The target is a DUF1569 domain-containing protein from an Acidobacteriota bacterium.

Target sequence: MKSLFDKSSRESLIQRMQKLDAQTPPKWGKFNSGQMLAHLSDSLRMAQGKLSVAPRISPLRIWPINSLIIYWMPFPKGAPTAPELISRPAGSIDQERTDLAGLIDEFSTRSSQTDWPEHPAFGRLNAQDWSVLAYKHIDHHLTQFGV

The binder is a nanobody, which starts as: QVQLVESGGGLVQPGGSLRLSCAASGSSSDVVLWGWYRQAPGKQRELVAHILRGGIIAYADSVKGRFTISRDNAKNTVYLQMNSLKPEDTAVYYCNEYTPEELFAFWEGEDPETSWGQGTQVTVSS

Predicted starting complex, target first:
Amino acid sequence: MKSLFDKSSRESLIQRMQKLDAQTPPKWGKFNSGQMLAHLSDSLRMAQGKLSVAPRISPLRIWPINSLIIYWMPFPKGAPTAPELISRPAGSIDQERTDLAGLIDEFSTRSSQTDWPEHPAFGRLNAQDWSVLAYKHIDHHLTQFGV
Amino acid sequence: QVQLVESGGGLVQPGGSLRLSCAASGSSSDVVLWGWYRQAPGKQRELVAHILRGGIIAYADSVKGRFTISRDNAKNTVYLQMNSLKPEDTAVYYCNEYTPEELFAFWEGEDPETSWGQGTQVTVSS
């Protein structure tokens, strides 16, 4: 199972991030590469509790459907971009890459944490759920950009 | 262009039963999740029950043991059997359906663009 607690998974994501440049176009959606990296950084700040996002009424919140989606549902192409997590104007691609890599590394230190924030769409999640979800989110957006 | 038509609501006494139907036309072949929601006056729409393609079901805690969701694939129709009705169940009931893309919109913090029908009123007299 790929997750942000797994070293091999993190190394793979970071190598894929190295292939982006400021001009890499998305395969779908309206992000540029810097905005996409900033969006992922904000999602990890949300997982730290440092960025508050309002809960949504969502079919993803109720067990067992939430668990099936986290662990088994294939990545859909063309998913809409969330405006509440639209990053501020992004910095340089190099700075955004560095910031996200640091957030991934910080996330990996929290495998024993028990007091995770509530996910706005999925509700209450444990450390493993968060780590799998965060991996899938980063993988989805890197795939959005062909890396 | 999905069109959803809810029916089967009405006025019922506490402890009574109703069966709601949701007929869908124009559904995408990619739909994987069907569900019922409700909205009482002055409140947010809330989730009641969902059924995945393949038959896995989830219920809100407030309706477990009293409500049953089902789907007839041949009729493209979703049902909600409501038993042991309480005044708290009074609401307009809506159905919806979702593709994987629409489910991931919730993941990203969006409300996906979906078509809601007019709903069907359920009133449980106190």

The site includes a largely hydrophobic stretch of the target from I57 to P76, the loop that follows it, and the histidines H39, H137 and H141. Numbering runs sequentially along each chain, without an antibody scheme. All structures and shifts in binding here are computed, and none has been checked by experiment. Each variant is compared with the template, the best design so far.

## F106Y

What happens when the swap F106Y adds a hydroxyl to a ring in CDR3?

Prediction: The swap is tolerated, and the template stays. Both rings lie against target S58, P59 and L60, so the hydroxyl appears to fit without adding much.

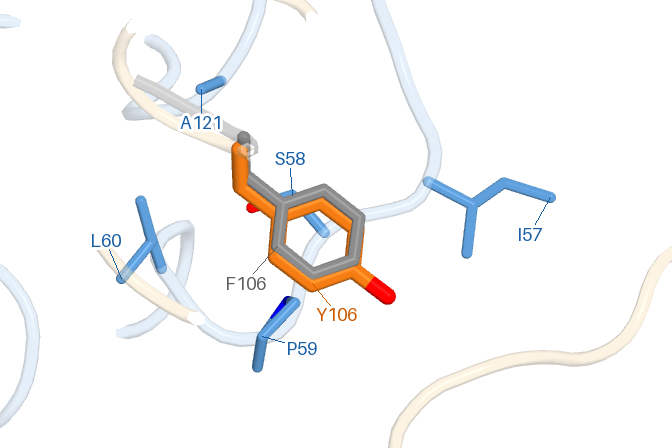
F106Y beside target S58, P59 and L60, with the old side chain gray, the new one orange and target residues blue. These views use one predicted model apiece and draw its polar contacts as dashes; the text goes by what most predictions agree on, which may be fewer bonds.

## L33K, E108L and G109S

How does L33K in CDR1 fare alongside E108L and G109S in CDR3?

Prediction: This variant is far less likely to bind, by the model, and cannot be placed reliably. In the template, L33 touches target P59, E108 hydrogen-bonds to the target histidines, and G109 makes a backbone hydrogen bond to target R56. Leucine cannot replace glutamate's bonds, though any of the swaps may contribute.

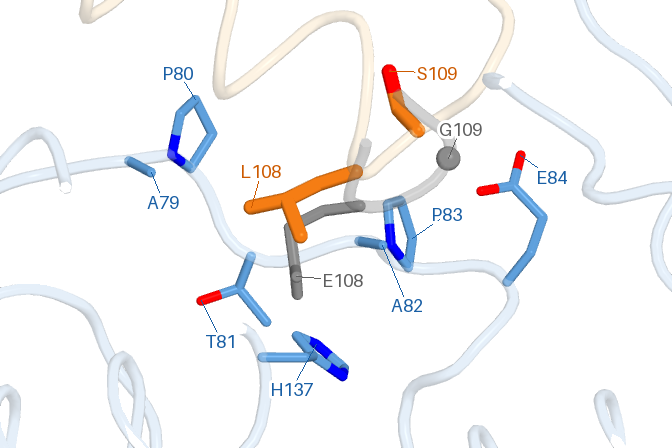
E108L and G109S, laid onto the template's pose, near target A79 to E84 and H137.

## Y59H

Does Y59H in CDR2 make a difference?

Prediction: It is harmless but earns no place in the template. Tyrosine and histidine both merely graze target I62, so little seems to depend on which is present.

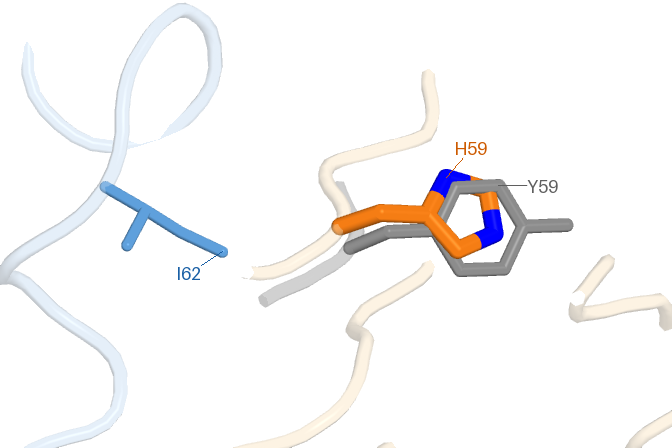
Y59H beside target I62.

## L103R, F104S and G109R

What if CDR3 takes L103R, F104S and G109R together?

Prediction: The combination is severely damaging and leaves the binding geometry uncertain. The template's L103 and F104 together cover target P59, L60, M73 and P76, a nonpolar surface that probably suits arginine and serine poorly. G109R may also bring positive charge near target R56.

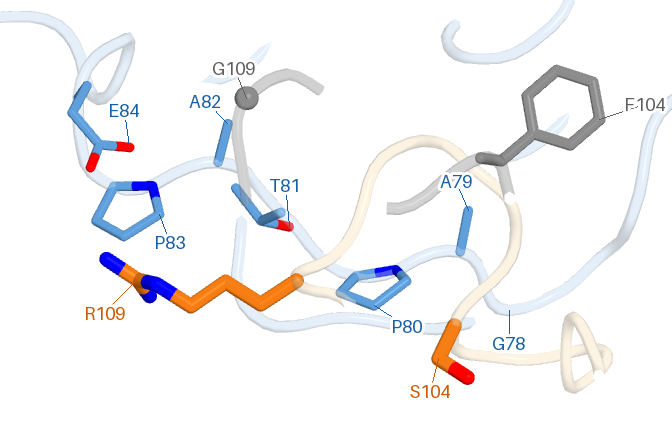
F104S and G109R, laid onto the template's pose, along target G78 to E84.

## V31A

What does trimming CDR1 with V31A do?

Prediction: Binding is expected to stay about the same, so the template keeps valine. Neither side chain holds a steady contact with the target, which may explain the indifference.

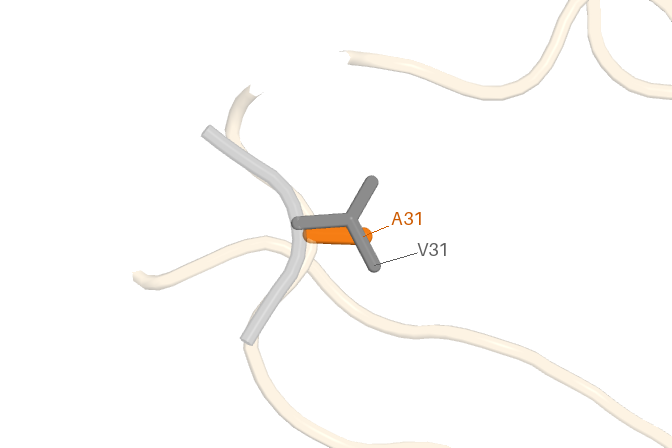
V31A, with no target residue close enough to draw.

## F106V

How does the interface respond to F106V in CDR3?

Prediction: Losing the ring is tolerated, with no change of template. Valine gives up target P59 but still reaches S58 and L60, suggesting that this position does not need an aromatic side chain.

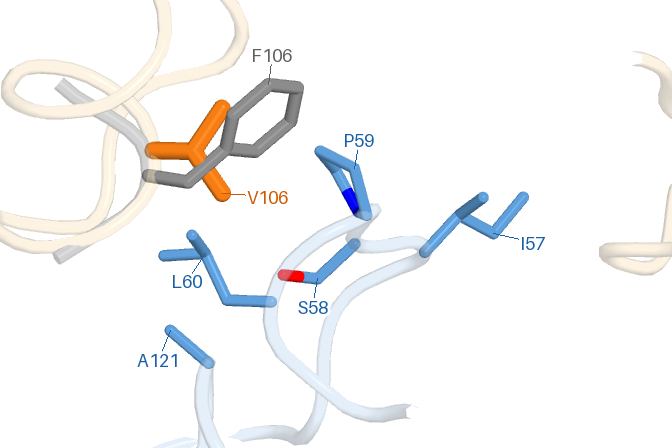
F106V beside target S58, P59 and L60.

## Y59F, L103T and G109R

What follows from combining Y59F in CDR2 with L103T and G109R in CDR3?

Prediction: By the model, binding becomes much less likely, and no dependable complex emerges. Binder Y59 only brushes target I62, so suspicion falls on polar threonine facing target P59, L60 and M73, or on arginine replacing the flexible glycine by target R56. Their effects cannot be separated.

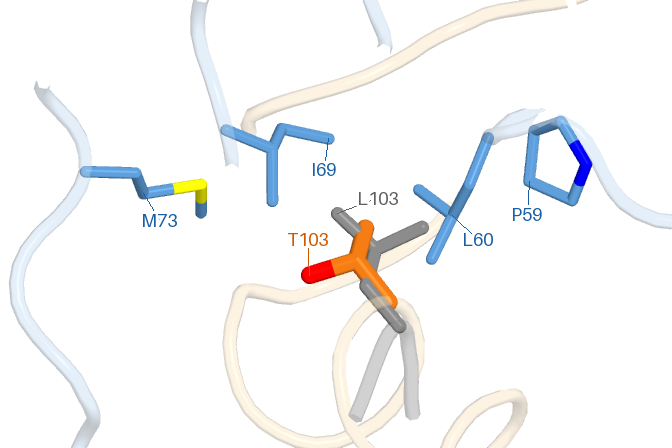
L103T among target P59, L60, I69 and M73.

## L103V, F104L and D111E

L103V, F104L and D111E each preserve hydrophobicity or charge in CDR3. What is their joint effect?

Prediction: They are very harmful, and the nanobody has no clear placement. Smaller side chains at 103 and 104 may underfill the surface around target M73, while the longer glutamate may shift the salt bridge from binder D111 to target R56. Keeping chemical class does not guarantee keeping shape.

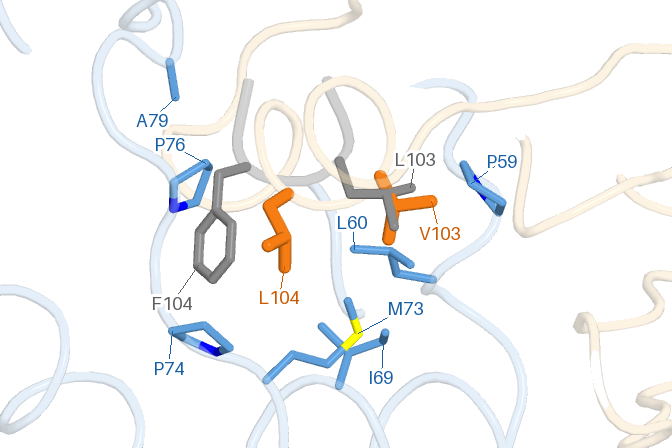
L103V and F104L near target P59, L60, M73 and P76.

## D111T

What happens when D111T removes a negative charge from CDR3?

Prediction: The swap is harmless, though it is not carried forward. The salt bridge to target R56 disappears and threonine finds no lasting partner. That bridge apparently adds little, as is common when water competes for the charges.

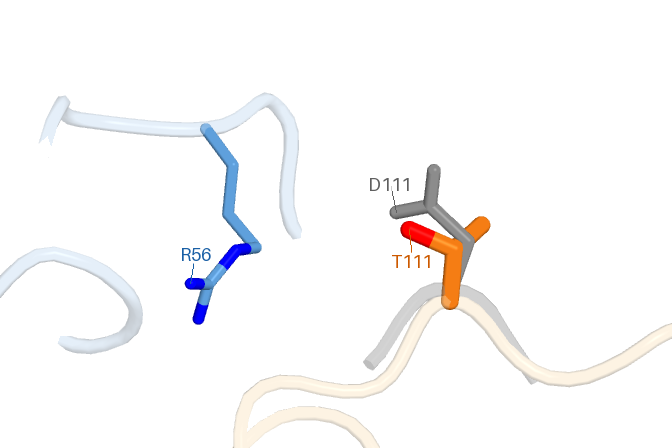
D111T beside target R56.

## L103I

Does moving a side-chain branch with L103I matter in CDR3?

Prediction: Modelled binding is essentially unchanged, and leucine stays. Isoleucine keeps target L60 and M73 while exchanging P59 for I69, plausibly an even trade of nonpolar contacts.

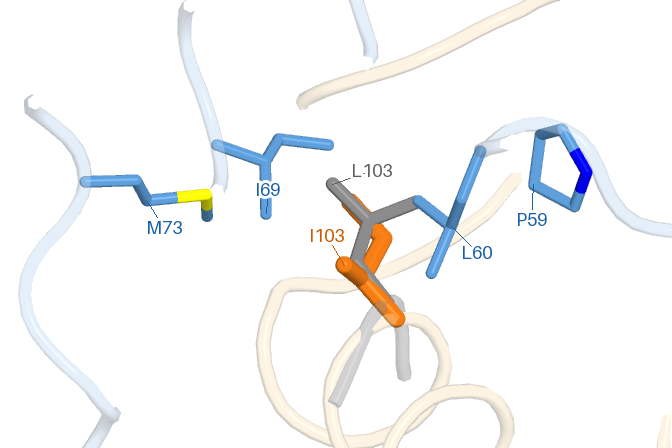
L103I among target P59, L60, I69 and M73.

## E108W

What does E108W do on its own in CDR3?

Prediction: The variant is less likely to bind, by the model, and its position on the target is unresolved. Glutamate hydrogen-bonds to target H39, H137 and H141, a network that a bulky indole probably cannot reproduce. The earlier variant containing E108L is consistent with a need for polar partners here.

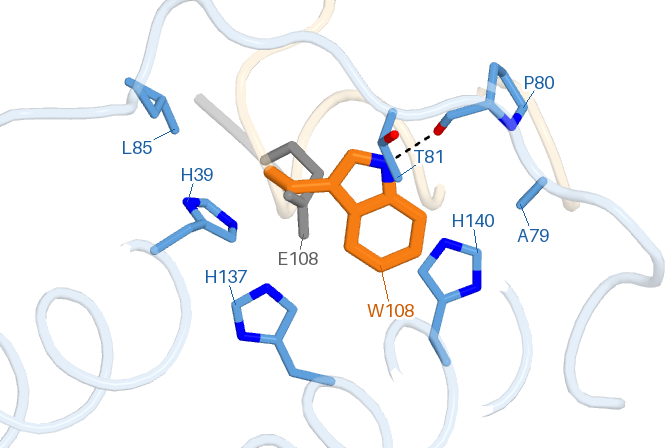
E108W near target H39, T81 and H137.

## E110F

And what of E110F, a little further along CDR3?

Prediction: This variant is expected to bind more tightly and becomes the template. Glutamate rests on target A82 but lies near the like charge of target E84. Phenylalanine keeps the A82 contact without that repulsion, and binder P100 gains target P76. The charge pairing also vanishes with F106Y and Y59H, to no benefit, so the ring's nonpolar surface may matter too.

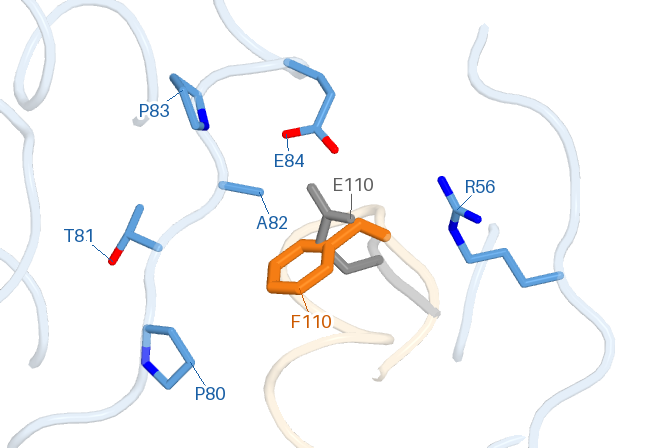
E110F near target P80, A82 and E84.

## L52F

With F110 in place, how does L52F in CDR2 fare?

Prediction: It is strongly advantageous and joins the template. Leucine touches target I65 and L68, whereas phenylalanine spans L68 and M73. Binder L103, F104 and W107 all gain contact with target I69, although binder H50 loses target P59 and L103 loses target M73. The larger ring may help CDR2 and CDR3 settle together onto the hydrophobic surface.

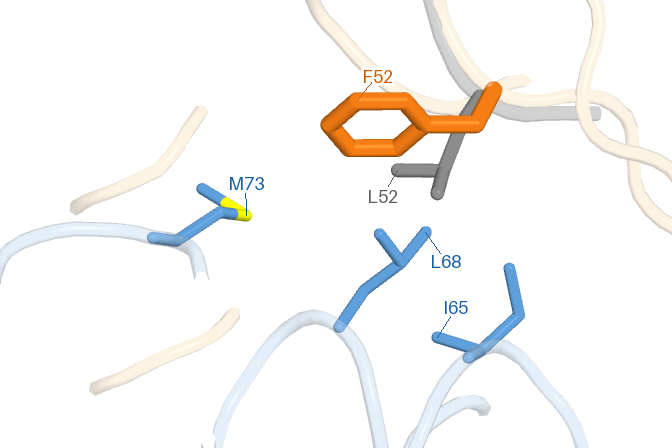
L52F beside target I65, L68 and M73.

## P100A

What comes of P100A in CDR3?

Prediction: The variant is computed to bind far more weakly, so proline stays. Proline sits against target M73, while alanine only skims M73 and P76. Binder F110 also loses target L85, though binder A105 gains target P80. Proline restricts the backbone, so it may supply both packing and loop shape.

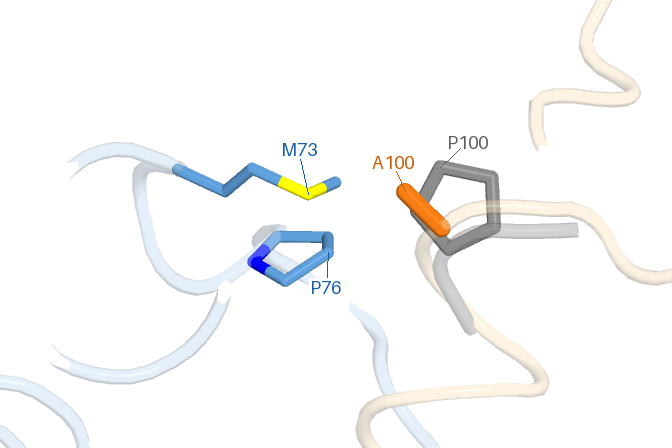
P100A beside target M73 and P76.

## F52M, E101Y and F104I

Suppose F52M in CDR2 accompanies E101Y and F104I in CDR3. Which way does binding move?

Prediction: Much weaker binding is expected, and the template stands. Methionine returns to target I65 and L68, as leucine did, and loses M73. Tyrosine leaves target P76 for G78, A79 and P80, and isoleucine trades target I69 for A79. Binder L103 loses target I69 too. Undoing contacts that came with L52F is a plausible cause, but no swap is isolated.

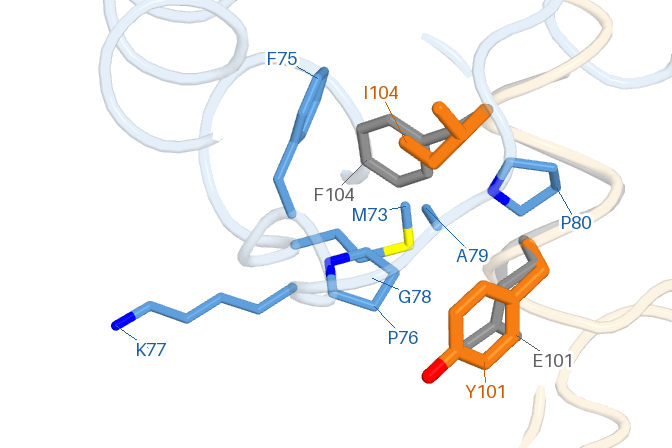
E101Y and F104I near target M73, P76, G78, A79 and P80.

## E101K, W107I and E113D

What do E101K, W107I and E113D do together in CDR3?

Prediction: The set is helpful, and all are carried forward. Lysine keeps target P76 and adds G78 and A79. Isoleucine retains target F122 and L133 and gains L60, giving up I69, F75, K136 and H137. Aspartate grazes target I57, where glutamate had no steady contact, and binder framework Y37 now meets I57 too. With gains and losses mixed, the contacts do not reveal which swap helps.

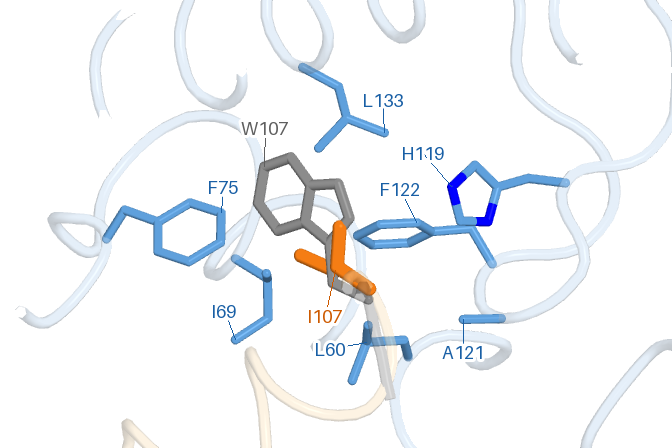
W107I near target L60, I69, F75, F122 and L133.

## What the target asks of a binder

The best design overall carries L52F, E101K, W107I, E110F and E113D, and is predicted to bind far more tightly than the starting nanobody.

Final sequence: QVQLVESGGGLVQPGGSLRLSCAASGSSSDVVLWGWYRQAPGKQRELVAHIFRGGIIAYADSVKGRFTISRDNAKNTVYLQMNSLKPEDTAVYYCNEYTPKELFAFIEGFDPDTSWGQGTQVTVSS

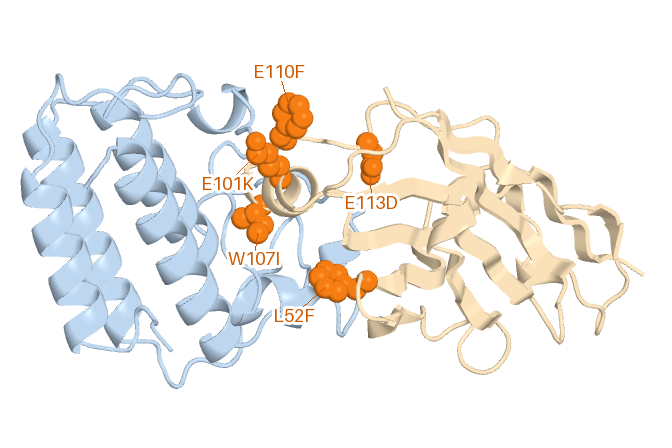
The final complex, with the target pale blue, the binder pale orange and side chains that differ from the start as orange spheres.

The predictions favor broad hydrophobic coverage around a polar anchor. The anchor is binder E108, whose carboxylate hydrogen-bonds to the target histidines. Binder F52, P100, L103 and F104 cover target L60, L68, I69, M73 and P76. Here the model prefers phenylalanine at 52 and proline at 100, and accepts leucine or isoleucine at 103. At 110, beside target A82 and E84, it favors phenylalanine over glutamate.

Binder F104 and G109 look worth keeping, although they change only within damaging combinations. Likewise, K101, I107 and D113 are supported only as a set. Binder positions 31, 59, 106 and 111 tolerate the single swaps tried. The predictions argue against replacing the anchoring glutamate with a hydrophobic residue, and against combinations that make the nonpolar middle of CDR3 smaller or more polar.